User: The target is a helix-turn-helix domain-containing protein: MSTAIRRVEPLLYTPEEAAEALRIGRSTVYELMADGILPYAKRGRSRRIKRCDVEAYAANLPYETAHTS

The starting design is an antibody Fv: VH: EVKLVESGGGLVQPGGSLKLSCAASGITLSKYTMSWVRQTPEKRLEWVAYILRSGSISYYPDTVKGRFTISRDNAKNSLYLQMSSLRSEDTAMYYCARRRRSDEGGLPFDVWGAGTTVTVSS VL: DIQMTQSPSSLSASLGGKVTITCKASQDRSDLLAWYQHKPGKGPRLLIQYASELVPDIPSRFTGSGSGRDYSFSISNLEPEDIAIYYCLQWGFLLTFGGGTQLEIK

The predicted pose of the binder on its target:
């Protein structure tokens, strides 16, 4: 009981981590990045997506369709 | 060479509706996410909608969600904004804007039209 | 949502001078910040992306700096064509513009 497992939640996700977090395909994440929907921070050649943007995308997923197709 | 031209603005009463159009030339809109951004009389810029390349998925801020619908007709190289239940707060210059693809060297909103004015007054 | 506080709301400066505009974000943006110039009758023009990266064909007298939550934009060697409203934009999934800064030349 004295040893708590410490989790370090990443503030920056790789595209692969973002895909896992959103439960979508990796190719979909790369398309969203290319289209500017999921902007990424540049760290040399590394591309990282801020956790806050992944969370905002998840909270605003288009669940709205043209009112009952 | 690349040009976006908005139209359809005008004066409307609160509760009314308007449909804005954006015609593109010099670019193929179907390759880009497209957006509407407005400038209020207080000179604030606000994003109001964007729509993915296919036209099947769109996003809105809470201020317009449920009242505005963005759509595109890729065959006509055109973008639309259907506005309903208009309020005085919707008075603004409305701009059509392209989101540049990251593989083309940058983001966001790299090409804009000159805007169309919507005035909602009681 | 991320709030952007842009200062000042207006500026007056002399030709050939230098001005600086700031934007403060409510949380760390990891340099996902852009600067726009807006003139009447035209759409906004992108000047700087990633906080400090000058867009191609934009004069080098426009500069951007900062990191984290605090970002600055400067114009050196002011010219009459620089009369405009300037905006910062934080670019995430949700987009927030700063309140704008009107630049006038005396």
């Amino acid at each position: 009981m004295s040893t708590a497992i410490r989790r370090v939640e990443p503030l920056l996700y790789t595209p692969e981590e973002a895909a896992e977090a959103l439960r979508i395909g990796r190719s979909t994440v790369y398309e969203l990045m290319a289209d500017g929907i999921l902007p990424y921070a540049k760290r040399g050649r590394s591309r990282r997506i801020k956790r806050c943007d992944v969370e905002a995308y998840a909270a605003n997923l288009p669940y709205e369709t043209a009112h009952t197709s | 060479e690349v040009k976006l031209v908005e139209s359809g603005g005008g004066l409307v009463q609160p509760g009314g509706s308007l449909k804005l159009s954006c015609a593109a030339s010099g670019i193929t809109l179907s390759k880009y996410t497209m957006s509407w951004v407005r400038q209020t009389p207080e000179k604030r810029l606000e994003w109001v909608a964007y729509i993915l390349r296919s036209g099947s998925i769109s996003y809105y801020p809470d201020t317009v969600k449920g009242r505005f619908t963005i759509s595109r007709d890729n065959a006509k190289n055109s973008l639309y904004l259907q506005m309903s239940s208009l309020r005085s707060e919707d008075t603004a210059m409305y701009y059509c804007a392209r989101r540049r693809r990251s593989d083309e060297g940058g983001l966001p909103f790299d090409v804009w039209g000159a805007g169309t004015t919507v005035t909602v007054s009681s | 949502d991320i709030q952007m506080t842009q200062s000042p709301s207006s500026l007056s400066a002399s030709l050939g001078g230098k001005v600086t505009i700031t934007c403060k974000a409510s949380q760390d943006r990891s340099d996902l910040l852009a600067w726009y110039q807006h003139k009447p009758g035209k759409g906004p023009r992108l000047l700087i992306q990633y906080a400090s990266e000058l867009v191609p064909d934009i004069p080098s007298r426009f500069t951007g700096s900062g990191s984290g939550r605090d970002y600055s934009f400067s114009i050196s060697n002011l010219e009459p064509e620089d009369i405009a409203i300037y905006y910062c934009l934080q670019w995430g999934f949700l987009l927030t513009f700063g309140g704008g800064t009107q630049l006038e030349i005396k």

How does it sit?

Expert: Every structure and binding effect here is a computational prediction, not a measurement. H: and L: mark the binder's heavy and light chains, each numbered sequentially; unprefixed residues are the target's.

The heavy chain covers Ala34 through Ile37, where a helix runs into a loop, and reaches Tyr57 and Pro62. The light chain meets Pro39, Tyr40, Lys42, Lys50 and the helix bearing Asp53, Ala56 and Tyr57. This design is the first baseline.

User: What do H:Tyr59Trp and L:Trp91Ile do?

Expert: H:Tyr59 rests against Tyr57 and Pro62, and L:Trp91 against Pro39. Predicted affinity increases, making this the baseline. H:Trp59 contacts Ile37, Asn60 and Pro62 and hydrogen-bonds to the Asn60 backbone, while L:Ile91 keeps Pro39. H:Ser102 gains a bond to the Met33 backbone. The broader ring may help, though neither substitution is tested alone.

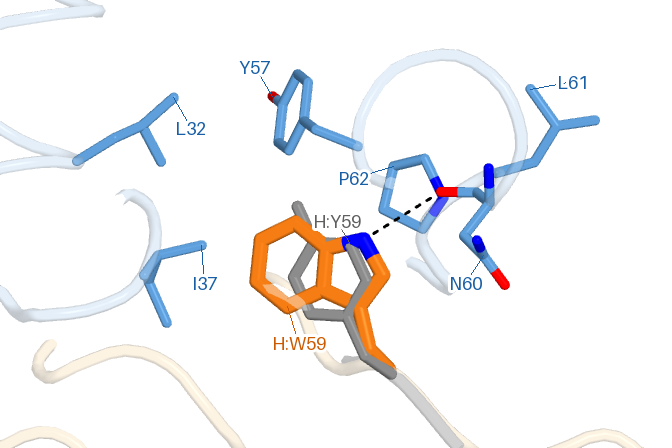
H:Tyr59Trp near Ile37, Asn60 and Pro62, with the old side chain gray, the new orange and target residues blue. Dashes in these pictures mark polar contacts in a single prediction; the description keeps to bonds found in a majority of the models.

User: And L:Gly92Asn with L:Phe93Met?

Expert: L:Gly92 grazes Ile37, Pro39 and Asp53. L:Phe93 nestles among Ile37, Ala56, Tyr57 and Asn60, its backbone bonded to Asp53. Predicted affinity decreases sharply, and no reliable pose emerges. Crowding at L:92 or loss of the aromatic ring could be responsible.

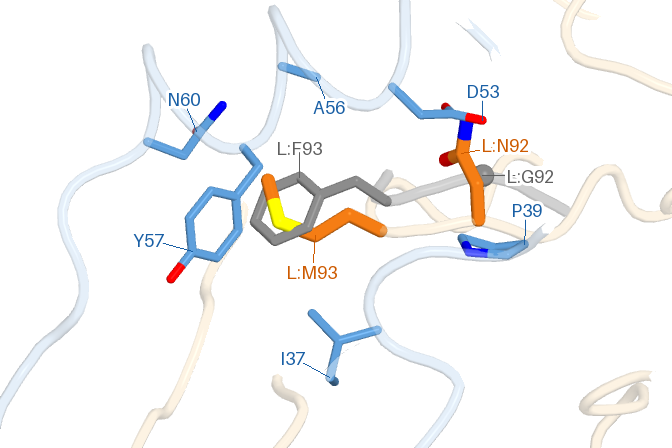
L:Gly92Asn and L:Phe93Met overlaid on the baseline pose, near Ile37, Asp53 and Tyr57.

User: How about H:Thr33Lys and H:Trp59Val?

Expert: H:Thr33 brushes Asp35 and Ile37, while H:Trp59 spans Ile37, Asn60 and Pro62. The pair decreases predicted affinity. H:Lys33 bonds to the Asp35 and Gly36 backbones, but valine hardly reaches Ile37. The pose shifts, separating H:Ile57 from Pro62. Valine may be too small for this patch.

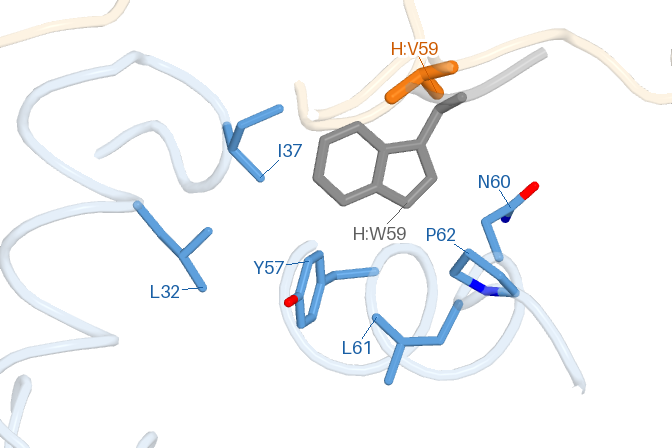
H:Trp59Val beside Ile37, Asn60 and Pro62.

User: What about H:Leu52Asp with H:Trp59Tyr?

Expert: Both old residues touch Ile37, the tryptophan also Asn60 and Pro62. Predicted affinity is essentially unchanged, so the baseline stays. H:Asp52 has no stable contact, H:Tyr59 leans on Asn60, and H:Thr33 meets Asp35. Tyrosine seems adequate here, which cautions against crediting tryptophan alone for the earlier gain.

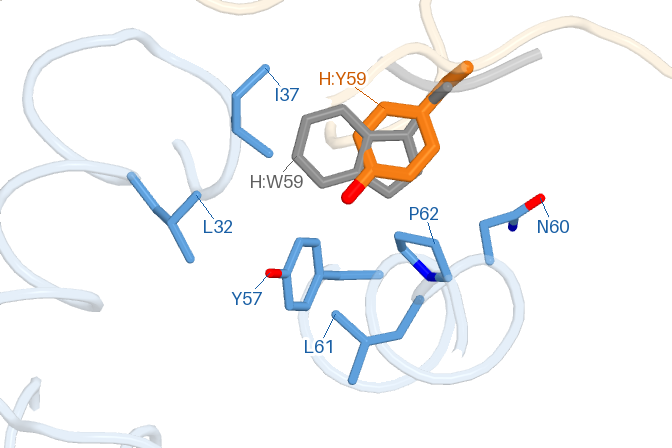
H:Trp59Tyr beside Ile37, Asn60 and Pro62.

User: What happens with L:Asp28Thr and L:Gly92Tyr?

Expert: L:Asp28 holds Lys50 through a salt bridge and a backbone hydrogen bond; L:Gly92 skims Ile37, Pro39 and Asp53. There is a large decrease in predicted affinity, with no dependable pose. Threonine removes a complementary charge, and tyrosine may not fit in glycine's place.

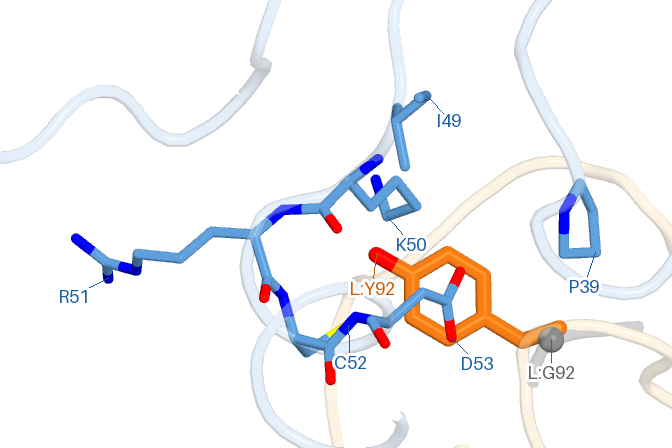
L:Gly92Tyr overlaid on the baseline pose, near Pro39, Lys50 and Asp53.

User: And H:Thr33His plus L:Leu32Phe?

Expert: H:Thr33 lightly touches Asp35 and Ile37, and L:Leu32 lies against Tyr40 and Lys50. Predicted affinity decreases steeply. The pose is uncertain, so crowding by the larger rings is only a guess.

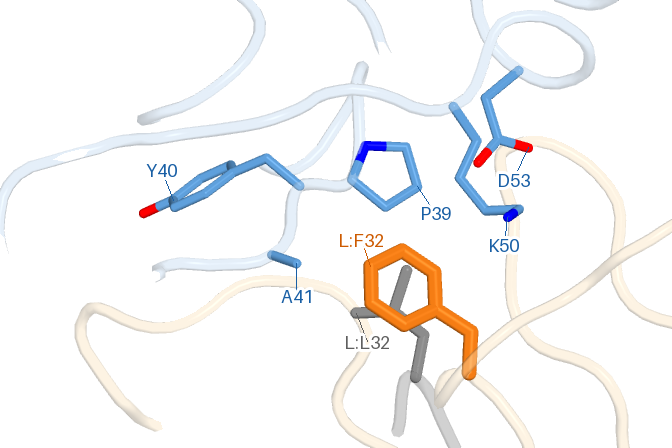
L:Leu32Phe near Pro39, Tyr40 and Lys50.

User: What of H:Ser56Gln and L:Phe93Asp?

Expert: H:Ser56 pairs backbone to backbone with Thr65, and L:Phe93 covers the patch around Ile37 and Tyr57. Predicted affinity decreases greatly, without a trustworthy pose. Aspartate would put a negative charge on a largely nonpolar surface beside Asp53, a plausible penalty.

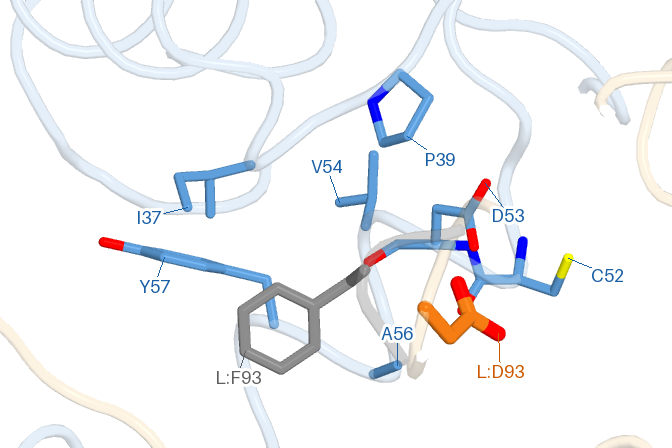
L:Phe93Asp overlaid on the baseline pose, near Ile37, Asp53 and Tyr57.

User: How do H:Ser56Lys and H:Ile57Thr fare?

Expert: H:Ser56 has that backbone bond with Thr65, and H:Ile57 touches Pro62. Here predicted affinity increases, and both substitutions join the baseline. H:Lys56 preserves the bond, while H:Thr57 contacts Glu64 as well as Pro62. A small polar residue and a nearby positive charge may suit this acidic stretch.

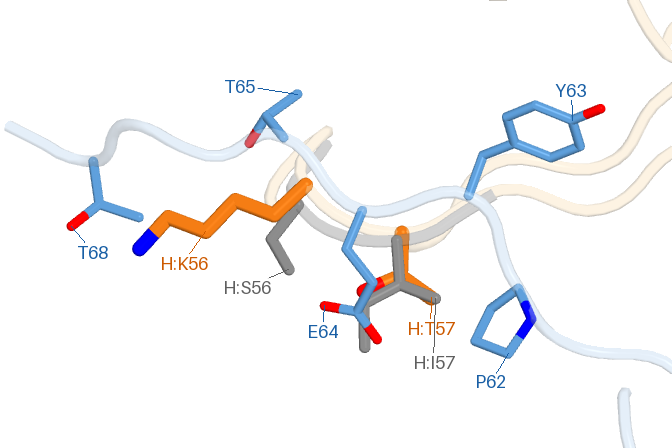
H:Ser56Lys and H:Ile57Thr alongside Pro62, Glu64 and Thr65.

User: What about L:Asp31Gln with L:Phe93Pro?

Expert: L:Asp31 grazes Ala41 and Lys42; L:Phe93 contacts Ile37, Asp53, Ala56, Tyr57 and Asn60. Predicted affinity decreases substantially. Glutamine finds no lasting partner. Proline touches Pro39, Asp53, Ala56 and Tyr57 but gives up Ile37, Asn60 and the backbone bond to Asp53. Its short reach and missing amide hydrogen probably contribute.

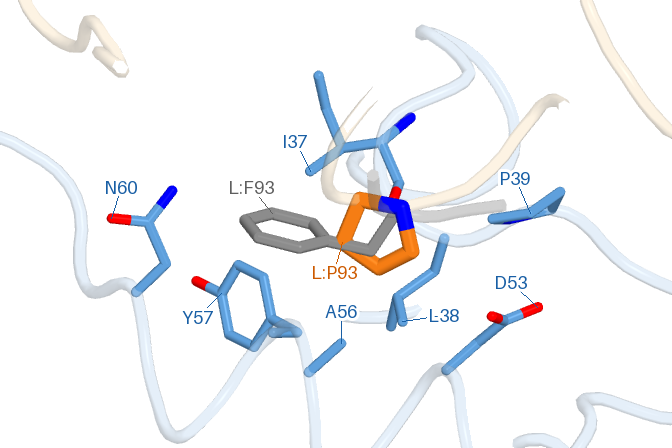
L:Phe93Pro among Ile37, Pro39, Asp53 and Tyr57.

User: And L:Ser30Gly with L:Gly92Ser?

Expert: L:Ser30 hydrogen-bonds to Lys50, while L:Gly92 just brushes Ile37, Pro39 and Asp53. The result is a decrease in predicted affinity. Both new residues make only faint contact, L:Asp28 loses its backbone bond to Lys50, and L:Leu32 leaves Tyr40 and Ala41. A loosened hold around Lys50 may explain it.

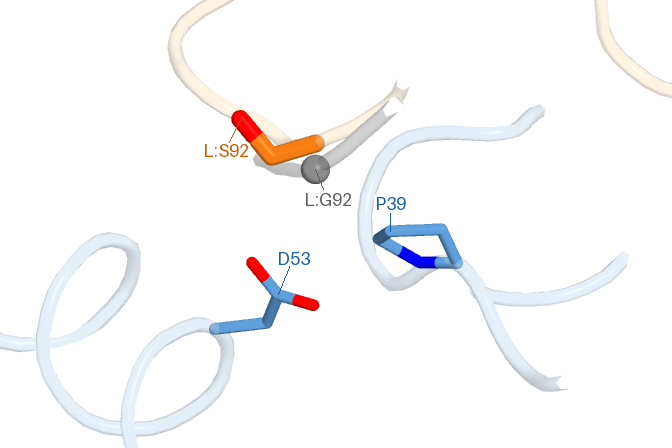
L:Gly92Ser beside Pro39 and Asp53.

User: What do H:Arg53Lys and L:Glu53Tyr do?

Expert: The old residues form salt bridges with Asp35 and Lys42, respectively. Predicted affinity holds about level, and the baseline stands. Lysine keeps the Asp35 bridge, but tyrosine makes no consistent contact, and L:Tyr50 also leaves Lys42. The Lys42 contacts therefore look dispensable here.

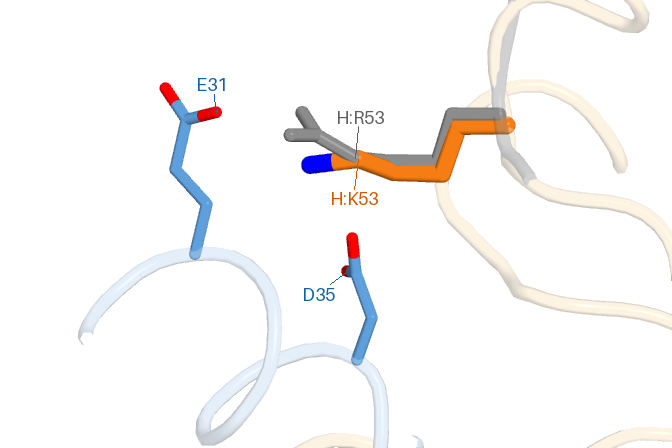
H:Arg53Lys near Glu31 and Asp35.

User: How about H:Trp59Phe and L:Gly92Pro?

Expert: H:Trp59 covers Ile37, Tyr57, Asn60 and Pro62, and L:Gly92 skims the surface near Pro39. A sharp decrease in predicted affinity follows, with no credible pose. Since tyrosine seems tolerated at H:59, proline distorting the light-chain loop is the likelier cause, although phenylalanine also lacks a side-chain hydrogen-bond donor.

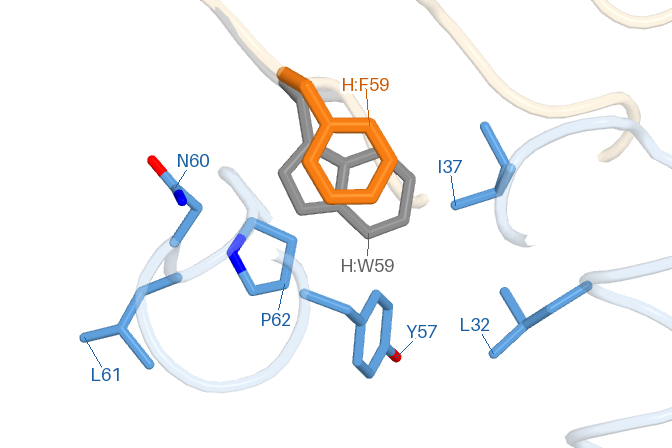
H:Trp59Phe overlaid on the baseline pose, near Ile37, Asn60 and Pro62.

User: And L:Asp31Gln with L:Leu32Tyr?

Expert: L:Asp31 brushes Ala41 and Lys42, and L:Leu32 rests on Tyr40 and Ala41. Predicted affinity decreases greatly. Glutamine again lacks a stable partner, yet tyrosine adds Pro39 and Lys50 and bonds to the Tyr40 and Ala41 backbones. Contacts with Lys42 and Glu64 disappear elsewhere. These changes do not readily explain so large a drop.

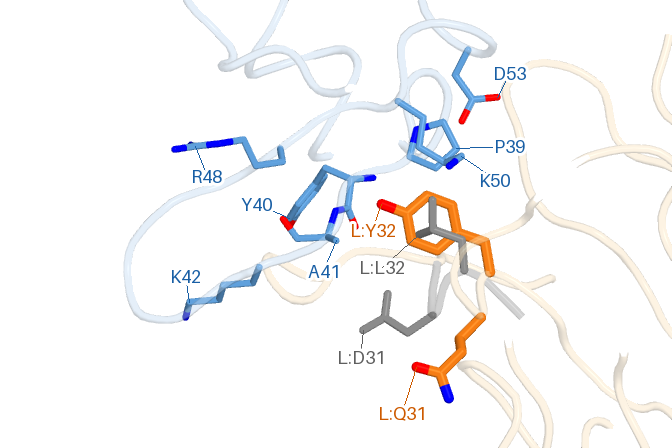
L:Asp31Gln and L:Leu32Tyr near Tyr40, Ala41, Lys42 and Lys50.

User: What happens with L:Ser30Asn and L:Phe93Leu?

Expert: L:Ser30 bonds to Lys50, and L:Phe93 bridges Ile37 and the Asp53 helix. This design decreases predicted affinity considerably. Asparagine touches Lys50 without the hydrogen bond, and leucine retains only Tyr57 and Asn60. Hydrophobicity alone may not replace the ring's shape.

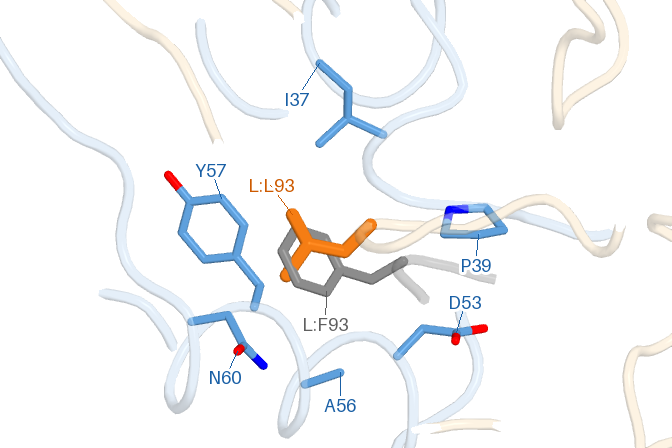
L:Phe93Leu among Ile37, Asp53, Tyr57 and Asn60.

User: What of H:Leu52Phe plus H:Arg53Lys?

Expert: H:Leu52 sits against Ile37, and H:Arg53 pairs with Asp35. Predicted affinity decreases. Phenylalanine contacts Asp35 instead of Ile37, lysine bridges Glu31 and Asp35, and H:Thr57 loses Glu64. Because the same lysine appears in an earlier neutral design, suspicion falls on the bulkier ring.

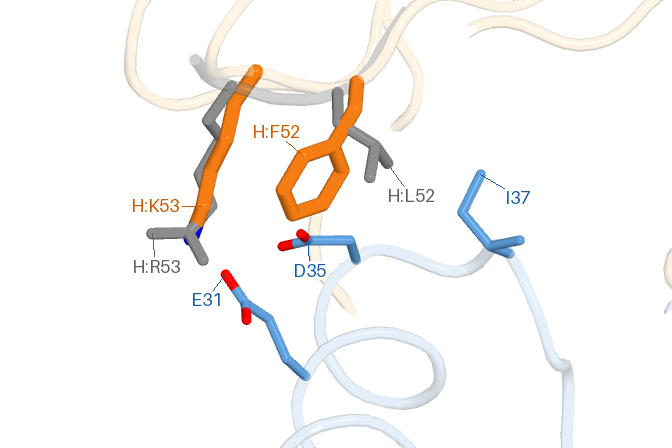
H:Leu52Phe and H:Arg53Lys near Glu31, Asp35 and Ile37.

User: And H:Tyr50Arg with H:Arg99Tyr?

Expert: H:Tyr50 touches Ile37, and H:Arg99 hydrogen-bonds to the Gly36 backbone. The pair increases predicted affinity and enters the baseline. H:Arg50 still meets Ile37, while H:Tyr99 lies against Gly36 without that bond. Glycine leaves the backbone exposed, which may suit a flat ring, but either substitution could account for the gain.

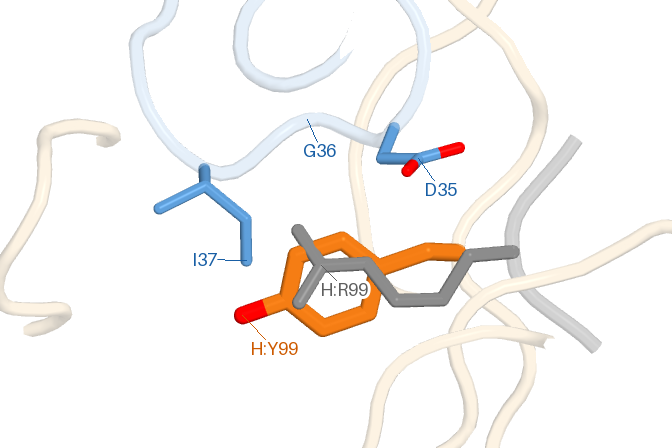
H:Arg99Tyr beside Asp35, Gly36 and Ile37.

User: How do H:Arg101Ile and L:Phe93Ala fare?

Expert: H:Arg101 touches Ala34 and forms a salt bridge with Asp35; L:Phe93 reaches from Ile37 to Asn60. Predicted affinity decreases steeply. Isoleucine merely grazes Ala34. Alanine keeps Ala56, Tyr57 and the Asp53 bond but loses Ile37 and Asn60. Both the missing charge and the missing ring could matter.

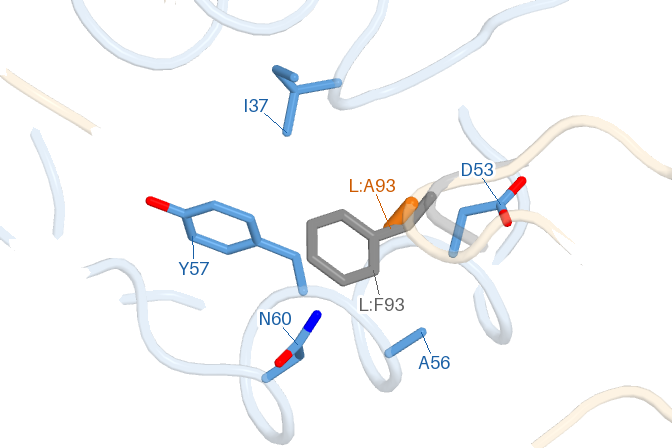
L:Phe93Ala among Ile37, Ala56, Tyr57 and Asn60.

User: What about H:Lys56Arg and H:Ser102Phe?

Expert: H:Lys56 pairs with the Thr65 backbone, and H:Ser102 hydrogen-bonds to Met33, Ala34 and Tyr40. Predicted affinity barely moves, so neither is kept. The Thr65 and Ala34 backbone bonds persist, and phenylalanine lies against Gly36, Pro39 and Tyr40. Added packing may offset the lost side-chain hydrogen bonds.

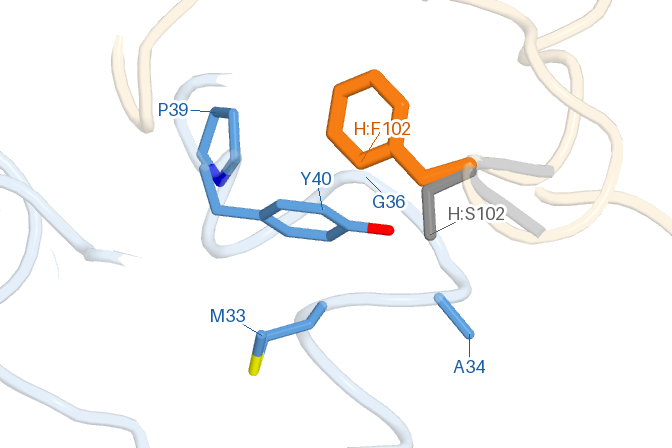
H:Ser102Phe near Met33, Ala34, Pro39 and Tyr40.

User: Which design is best overall, and what does this target want?

Expert: The best design is: VH: EVKLVESGGGLVQPGGSLKLSCAASGITLSKYTMSWVRQTPEKRLEWVARILRSGKTSWYPDTVKGRFTISRDNAKNSLYLQMSSLRSEDTAMYYCARYRRSDEGGLPFDVWGAGTTVTVSS VL: DIQMTQSPSSLSASLGGKVTITCKASQDRSDLLAWYQHKPGKGPRLLIQYASELVPDIPSRFTGSGSGRDYSFSISNLEPEDIAIYYCLQIGFLLTFGGGTQLEIK

It carries H:Tyr50Arg, H:Ser56Lys, H:Ile57Thr, H:Tyr59Trp, H:Arg99Tyr and L:Trp91Ile. Predicted affinity increases greatly over the start, and the interface is modelled with confidence.

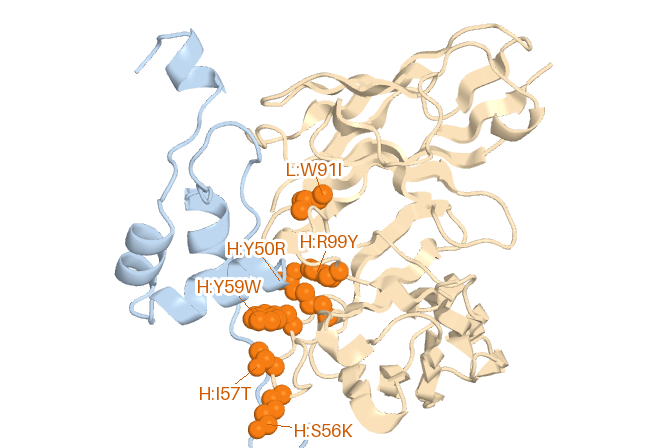
The final complex, with the target pale blue, the binder pale orange and side chains that differ from the start as orange spheres.

Because the substitutions come in pairs, preferences at single positions are inferences. The predictions favor aromatic cover around Ile37 and Tyr57: phenylalanine at L:93 and tryptophan, or perhaps tyrosine, at H:59. They also favor H:Arg50 with H:Tyr99 over Gly36 and Ile37, and L:Ile91 against Pro39.

Around that core, they favor positive side chains at H:53 and H:101 facing Asp35, an acid at L:28 and serine at L:30 for Lys50, and H:Lys56 with H:Thr57 along Pro62 to Thr65.

Designs that replace L:Phe93, give L:Gly92 a side chain, or put a ring at L:32 or H:52 all lose predicted affinity, even when new contacts appear, so those are the changes to avoid.